Substitutions in a nanobody designed against a Thermopetrobacter sulfite reductase

Target, sulfite reductase from an unclassified Thermopetrobacter (possibly a single domain): MPTTIQHIIHPGATSDTPEFPDAPPEWSPAMAVERAKELGIEMTDEIREVIRVLQGAYRDEPEPPLRRLHDALEGRFAKQGGVKHLYAVFGRGPITAGCYLAGLQPPAGAVDQGFGSVA

Starting nanobody (VHH): QVQLQESGGGLVQAGGSLRLSCAASGRTSRIHKMGWFRQAPGKEREFVAAIILIVDLTKYVDSVKGRFTISRDNSKNTVYLEMNSLKPEDTAVYYCGAITDPFALGDYLSAVDYWGQGTQVTVSS

Predicted complex (target, then binder):
């Protein structure tokens, strides 16, 4: 069964689309799809919206505090159940997982001190 | 910028266990992924295990799944490889590798920015 053709024709694989207007320079939708596979989650329109919200927050404030990201996600997904719903969707903390998919360094309070922490 | 030092290698009989350590120093907050790799005599270096630090996700080559466990202690900037049920085929120099580029694509081996010196693991039958 040929599965590679479907990956090639997905619109989210192109880096030039305005779908992610706030994306970091080296980030691409294809990278996000690959990272979603690593996490065992499907790249849905909802997950793409999480990426857009987080990328937008970093455009507005380069080092946003954890509460700012939490409140942005809580507000955007309020009808679906907010951050609690996103925990179910990601199967783990949605801010760290969302930042991983979005190509962003999460705020210090979102990860353990040491490796990967923002100094 | 980043220095890695492995320890814990040695000689062990088949079926035995070893625990490798990789202590990181320098600008460790820039490390995105950490991995273990190995190189047997006459063979190319190969991926063994990795941990993606921000999401605490672990990955293993199929031949070590269920036998090897990668873990970390952030307070010590140290990654471990616990190796159980060792086989003579596991004999190799084991290397710790660090990846600092959050956008790196491809296999883990080609993305490593910083290597340790390696530690020998020898499994006798």
């Amino acid at each position: 069964m040929p599965t590679t053709i479907q990956h090639i024709i997905h619109p989210g694989a192109t880096s030039d689309t305005p779908e992610f207007p706030d994306a970091p320079p080296e980030w691409s939708p294809a990278m996000a799809v690959e990272r979603a596979k690593e996490l065992g989650i499907e790249m849905t329109d909802e997950i793409r919206e999480v990426i857009r919200v987080l990328q937008g927050a970093y455009r507005d404030e380069p080092e946003p505090p954890l509460r700012r990201l939490h409140d942005a996600l809580e507000g955007r997904f309020a009808k679906q159940g907010g951050v609690k719903h996103l925990y179910a969707v990601f199967g783990r903390g949605p801010i760290t997982a969302g930042c991983y998919l979005a190509g962003l360094q999460p705020p210090a309070g979102a990860v353990d001190q040491g490796f990967g922490s923002v100094a | 910028q980043v220095q890695l030092q492995e320890s814990g290698g040695g000689l062990v009989q088949a079926g035995g266990s070893l625990r490798l350590s990789c202590a990181a120093s320098g600008r460790t907050s820039r490390i995105h992924k950490m991995g273990w790799f190995r190189q047997a005599p006459g063979k190319e270096r190969e991926f063994v295990a990795a941990i993606i630090l921000i999401v605490d996700l672990t990955k293993y080559v199929d031949s070590v799944k269920g036998r090897f466990t990668i873990s970390r202690d952030n307070s010590k900037n140290t990654v471990y490889l616990e190796m159980n049920s060792l086989k003579p085929e596991d004999t190799a120099v084991y290397y710790c590798g660090a990846i600092t580029d959050p956008f790196a694509l491809g296999d883990y081996l080609s993305a490593v920015d910083y290597w340790g010196q390696g530690t020998q693991v020898t499994v006798s039958s």

Numbering is sequential along each chain and follows no antibody scheme. All structures and binding outcomes here are computed predictions, not experimental measurements.

The site combines helices and loops. Target Tyr100, on a helix, meets binder His32 of CDR1 and Ile52, Ile54 and Val55 of CDR2. In CDR3, Phe103 rests against target Pro24, Glu26, Trp27, Met31 and Gly103. Target Phe115, in a loop, lies among binder Ile31, Leu53 and several framework residues. Each candidate is made from and compared with the baseline, the best design so far, and its substitutions are retained only where stated.

1. L53F+V55P underperforms the starting design in silico. In the baseline, Leu53 touches target Phe115, while Val55 contacts target Leu39 and Tyr100 and makes a backbone hydrogen bond to Arg92. The candidate cannot be placed reliably. Proline lacks an amide hydrogen and restricts the backbone, so it may disrupt that bond, but the two substitutions are not separated.

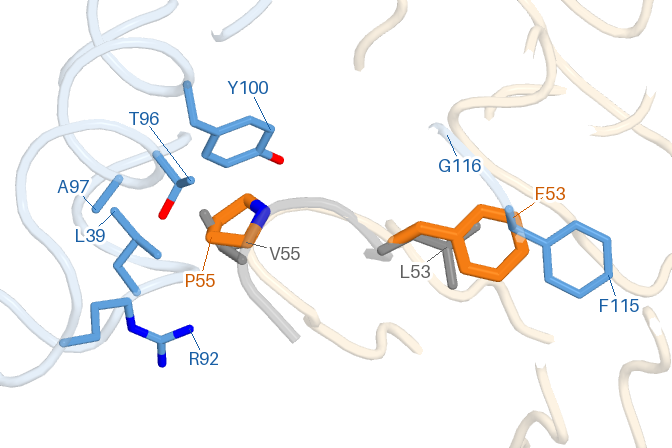
L53F+V55P near target Leu39, Arg92, Tyr100 and Phe115, with old side chains gray, new ones orange and target residues blue. Throughout, dashed lines are the polar contacts of just the one model drawn; the description keeps to bonds found in a majority of the models.

2. With L57R+D101G, predicted affinity falls sharply. Binder Leu57 originally lies against target Glu38, and binder Asp101 near the like-charged target Glu26. Both changes look electrostatically sensible, yet no dependable binding geometry emerges. Lost leucine packing or a more flexible CDR3 could be responsible.

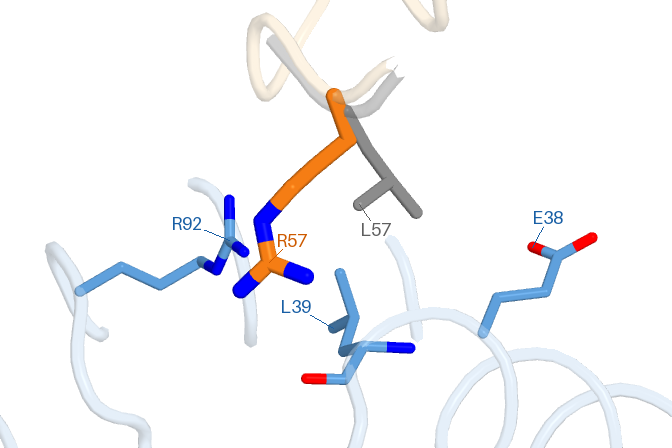
L57R, overlaid on the baseline pose, beside target Glu38, Leu39 and Arg92.

3. S29L+L53R leaves predicted affinity about the same. Binder position 29 only grazes the target with either side chain. Arg53 exchanges packing on target Phe115 for a salt bridge to Asp112, and binder Ile54 gains target Val111, while framework Asn77 and Val79 lose Phe115. These gains and losses may cancel.

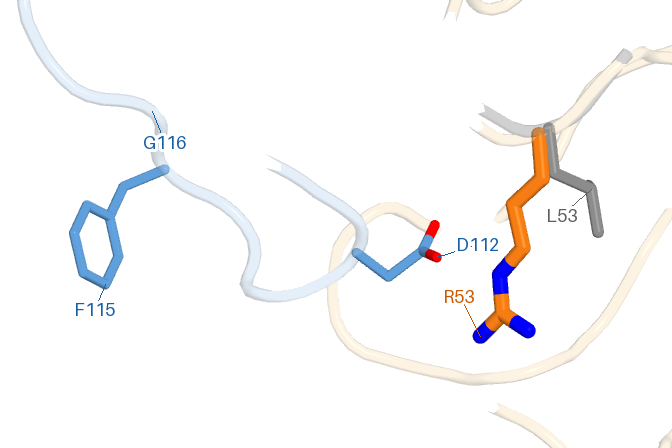
L53R with target Asp112, Phe115 and Gly116.

4. V55D is predicted to weaken binding greatly. Valine sits against target Leu39 and Tyr100, whereas the aspartate candidate has no well-defined pose. The likely cost is stripping water from a carboxylate in a hydrophobic spot, which the nearby target Arg92 apparently cannot repay.

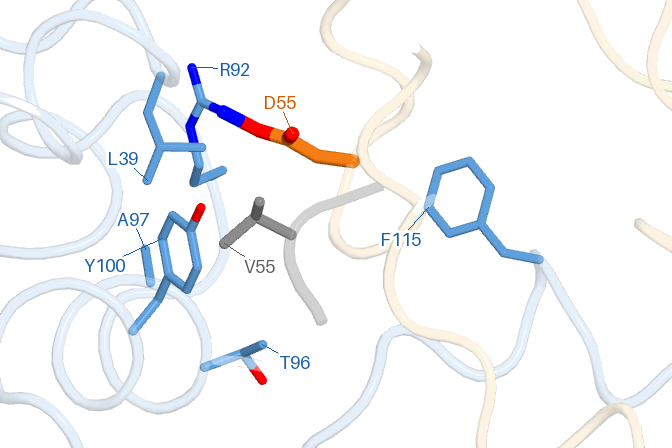
V55D among target Leu39, Arg92, Thr96 and Tyr100.

5. I52H is expected to be a much weaker binder. Ile52 offers an aliphatic surface to target Tyr100, and with histidine the placement of the nanobody becomes uncertain. A flat, polar ring probably fits this contact poorly.

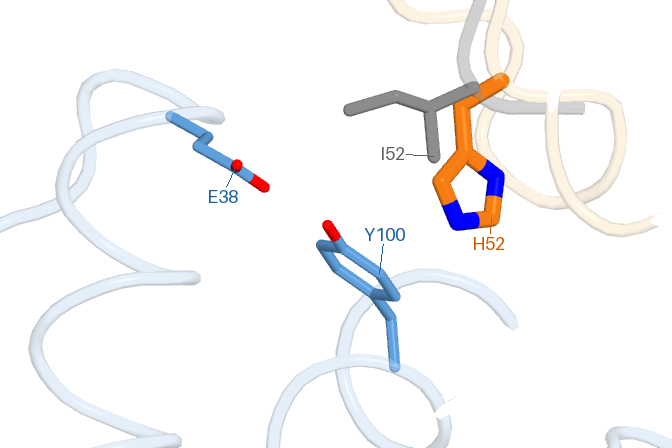
I52H beside target Glu38 and Tyr100.

6. L53W performs on a par with the baseline in silico. Trp53 gives up target Phe115 and only brushes Val111, and framework Asn77 and Val79 also leave Phe115. Possible compensation comes from binder Lys33 and Tyr108, which form a salt bridge and a hydrogen bond, respectively, with target Glu38, and from binder Leu57 reaching target Leu39.

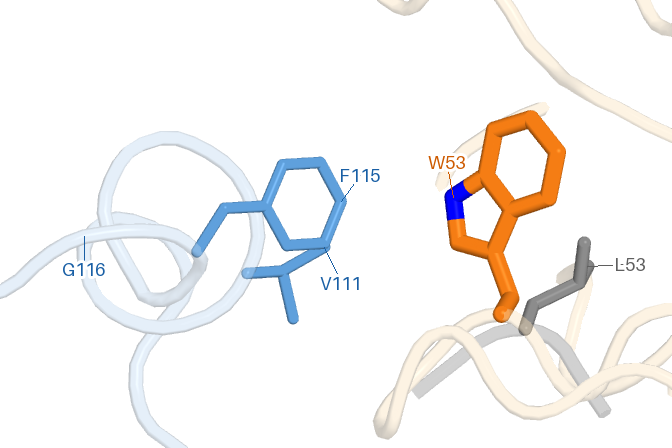
L53W with target Val111, Phe115 and Gly116.

7. Predicted affinity holds steady with V55I. Ile55 keeps the backbone hydrogen bond to target Arg92 and the contact with Tyr100, and touches Thr96 in place of Leu39. Binder Tyr108 adds a hydrogen bond to target Glu38. The position seems to accept a slightly larger hydrophobic, beta-branched residue without benefiting from it.

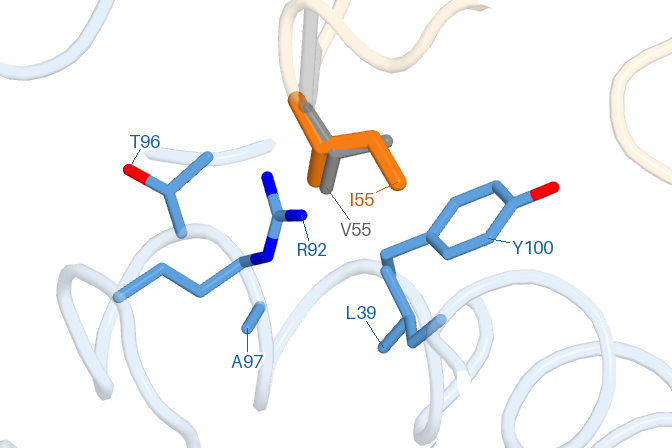
V55I among target Leu39, Arg92, Thr96 and Tyr100.

8. L53D is expected to bind about as well as the baseline. The nanobody shifts: its residues 53, 77 and 79 release target Phe115, and its Phe103 loses target Gly103. Binder Lys33 now bonds with target Glu38 and Tyr100, and binder Lys59 with the Glu38 backbone. Since arginine, tryptophan and aspartate are all tolerated, the Leu53 contact appears dispensable.

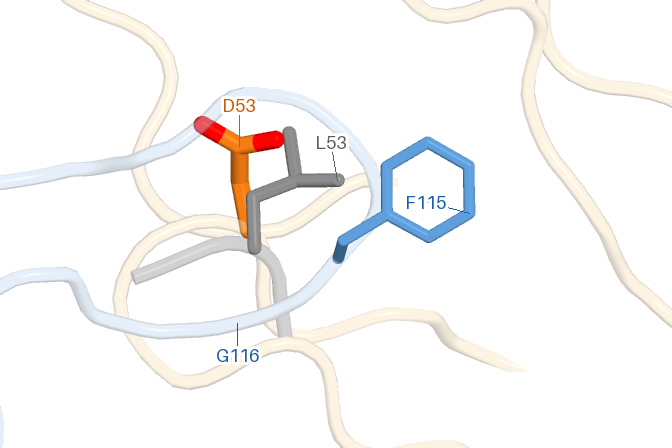
L53D near target Phe115 and Gly116.

9. L57W makes little difference to predicted binding. Tryptophan extends the contact from target Glu38 to Leu39, and the pose moves. Binder Lys33 pairs with target Glu38 and binder Leu105 reaches target Glu34. However, binder Leu53 leaves target Phe115, and Val55 trades target Leu39 for Thr96 and loses its bond to Arg92. The added bulk seems only to redistribute contacts.

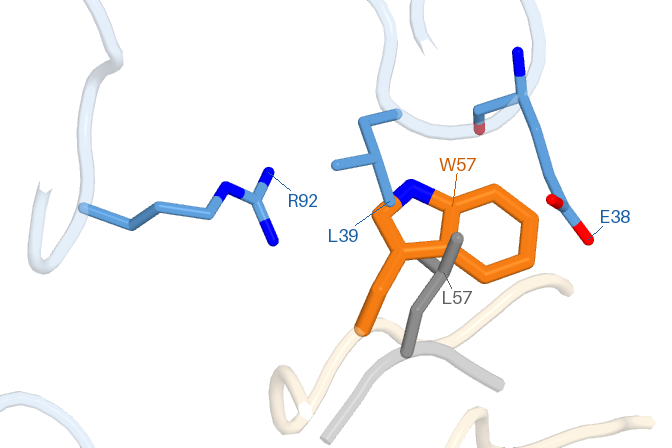
L57W beside target Glu38, Leu39 and Arg92.

10. Predicted affinity falls with I52L. Leucine still touches target Tyr100, but binder Val55 no longer does, and framework Asn77 loses target Phe115. Because these side chains are isomers, the result suggests that the branching point matters here as well as hydrophobicity.

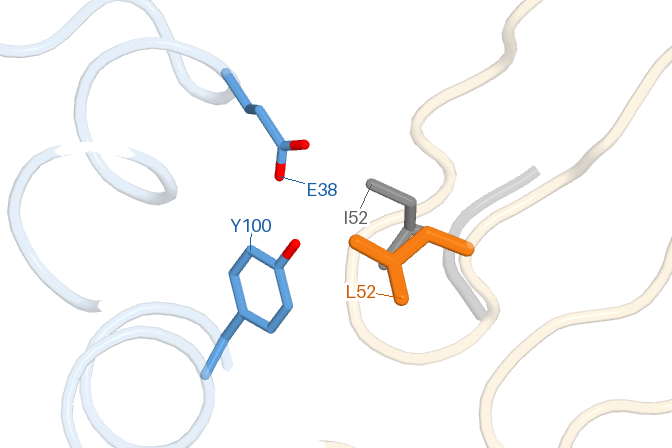
I52L beside target Glu38 and Tyr100.

11. P102V outperforms the baseline in silico and is retained. Proline and valine both make a backbone hydrogen bond to target Arg35, so the contacts do not explain the gain. Removing the proline ring may let CDR3 settle more comfortably.

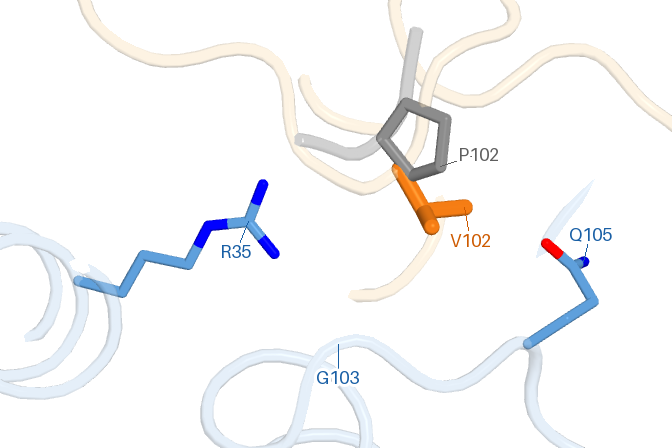
P102V with target Arg35, Gly103 and Gln105.

12. I54R is predicted to weaken binding relative to the P102V baseline. Arg54 keeps target Pro106 but exchanges Tyr100 for Val111, and binder Thr28 loses target Phe115. A long, charged side chain may be ill suited to this largely nonpolar patch.

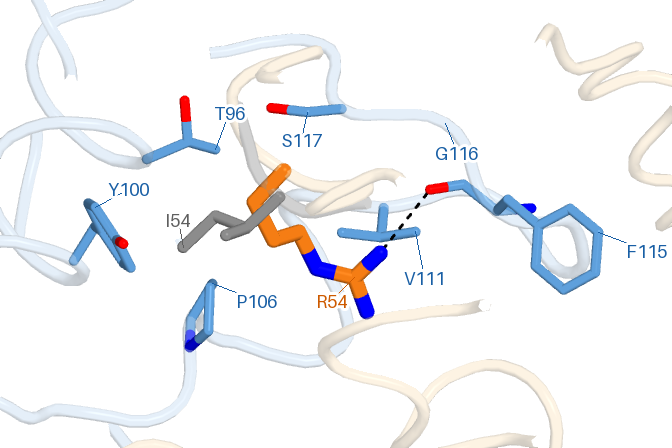
I54R near target Tyr100, Pro106, Val111 and Phe115.

13. L105F roughly matches the baseline in silico. Leu105 lies against target Met31 and Arg35, whereas phenylalanine finds no consistent partner. That packing therefore seems to contribute little.

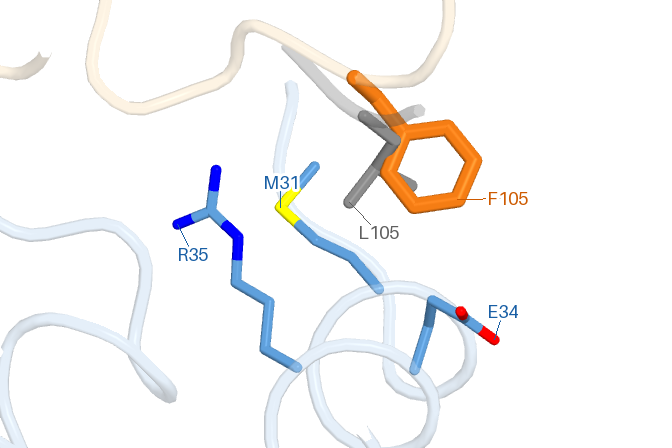
L105F with target Met31, Glu34 and Arg35.

14. With H32F, predicted affinity rises, and the substitution joins P102V in the baseline. Both rings contact target Tyr100, but the less polar phenylalanine plausibly suits it better. Binder Ile31 gains a backbone hydrogen bond to target Gln105, and binder Leu57 reaches Tyr100. Binder Thr28 and Leu105 lose target Phe115 and Met31, respectively.

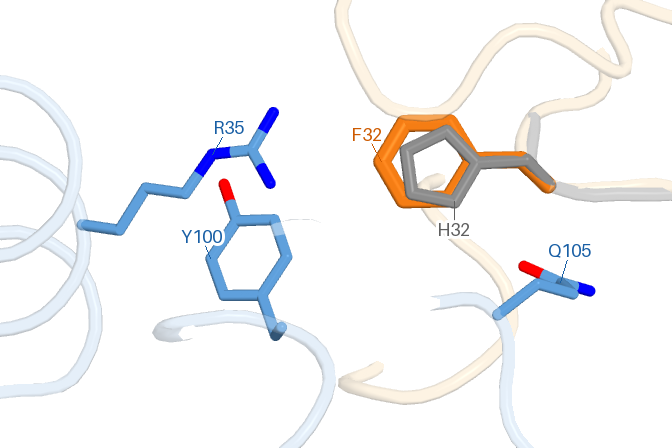
H32F, with the earlier binder overlaid on the new pose, near target Arg35, Tyr100 and Gln105.

15. I52V+I54S is predicted to strengthen binding, and both substitutions are carried forward. Val52 preserves beta branching and the contact with target Tyr100. Ser54 keeps target Pro106 but lets go of Tyr100. Smaller side chains may ease crowding around the tyrosine, although neither substitution can be credited alone.

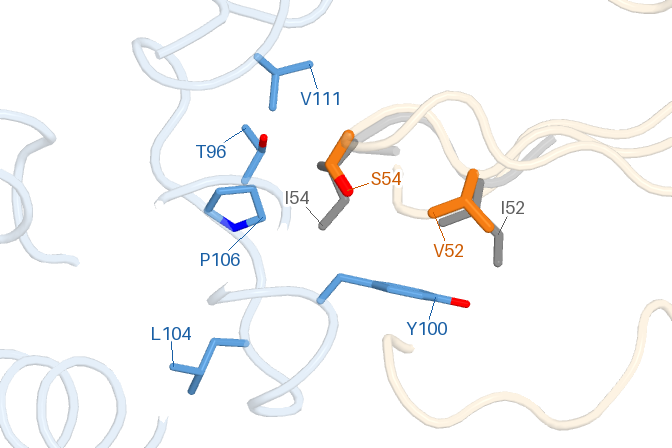
I52V+I54S among target Thr96, Tyr100, Pro106 and Val111.

16. F32I underperforms the updated baseline in silico. Ile32 contacts target Gln105 instead of Tyr100, and binder Ile31 loses its backbone hydrogen bond to Gln105. A new salt bridge from binder Lys59 to target Glu38 does not make up the difference. Histidine and phenylalanine both reach Tyr100, which suggests that a ring is useful here.

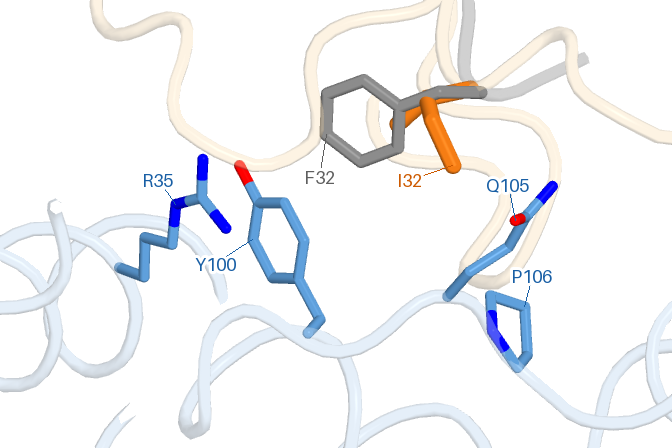
F32I with target Arg35, Tyr100, Gln105 and Pro106.

The best design is candidate 15, carrying H32F+I52V+I54S+P102V. It far outperforms the starting nanobody in silico, and its interface is modelled with confidence.

Final sequence: QVQLQESGGGLVQAGGSLRLSCAASGRTSRIFKMGWFRQAPGKEREFVAAIVLSVDLTKYVDSVKGRFTISRDNSKNTVYLEMNSLKPEDTAVYYCGAITDVFALGDYLSAVDYWGQGTQVTVSS

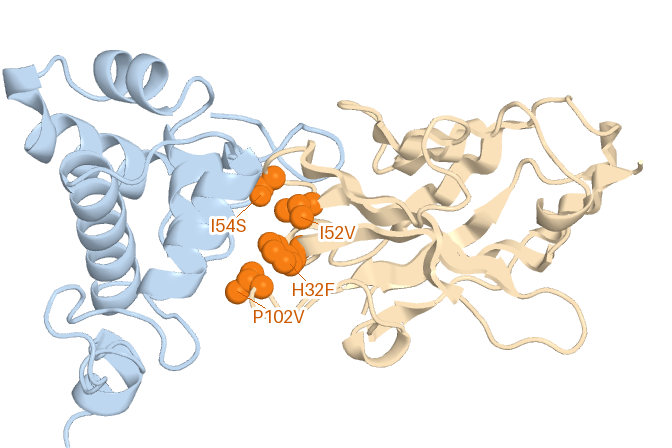
The final complex, with the target pale blue, the binder pale orange and side chains that differ from the start as orange spheres.

The predictions favor a closely fitted nonpolar surface around target Tyr100, supplied by binder Phe32, Val52, Val55 and Leu57. Backbone hydrogen bonds surround it, linking binder Ser29 and Ile31 to target Gln105, Val55 to target Arg92, and Val102 to target Arg35. Binder Phe103 covers the patch around target Trp27, and framework Arg72, Asn74 and Asn77 hold the target loop from Asp112 to Phe115, although no candidate tests these four residues.

In the binder, the preferred choices are a nonpolar aromatic ring at 32, beta-branched aliphatic residues at 52 and 55, and valine over proline at 102. A small serine at 54 is favored together with Val52. Positions 29, 53 and 105 tolerate change without predicted gain, as does tryptophan at 57. The predictions argue against histidine or leucine at 52, aspartate at 55, arginine at 54, isoleucine at 32, and the pairs L53F+V55P and L57R+D101G. Candidates that add salt bridges to target Glu38 show no advantage, so fit around Tyr100 appears the better priority.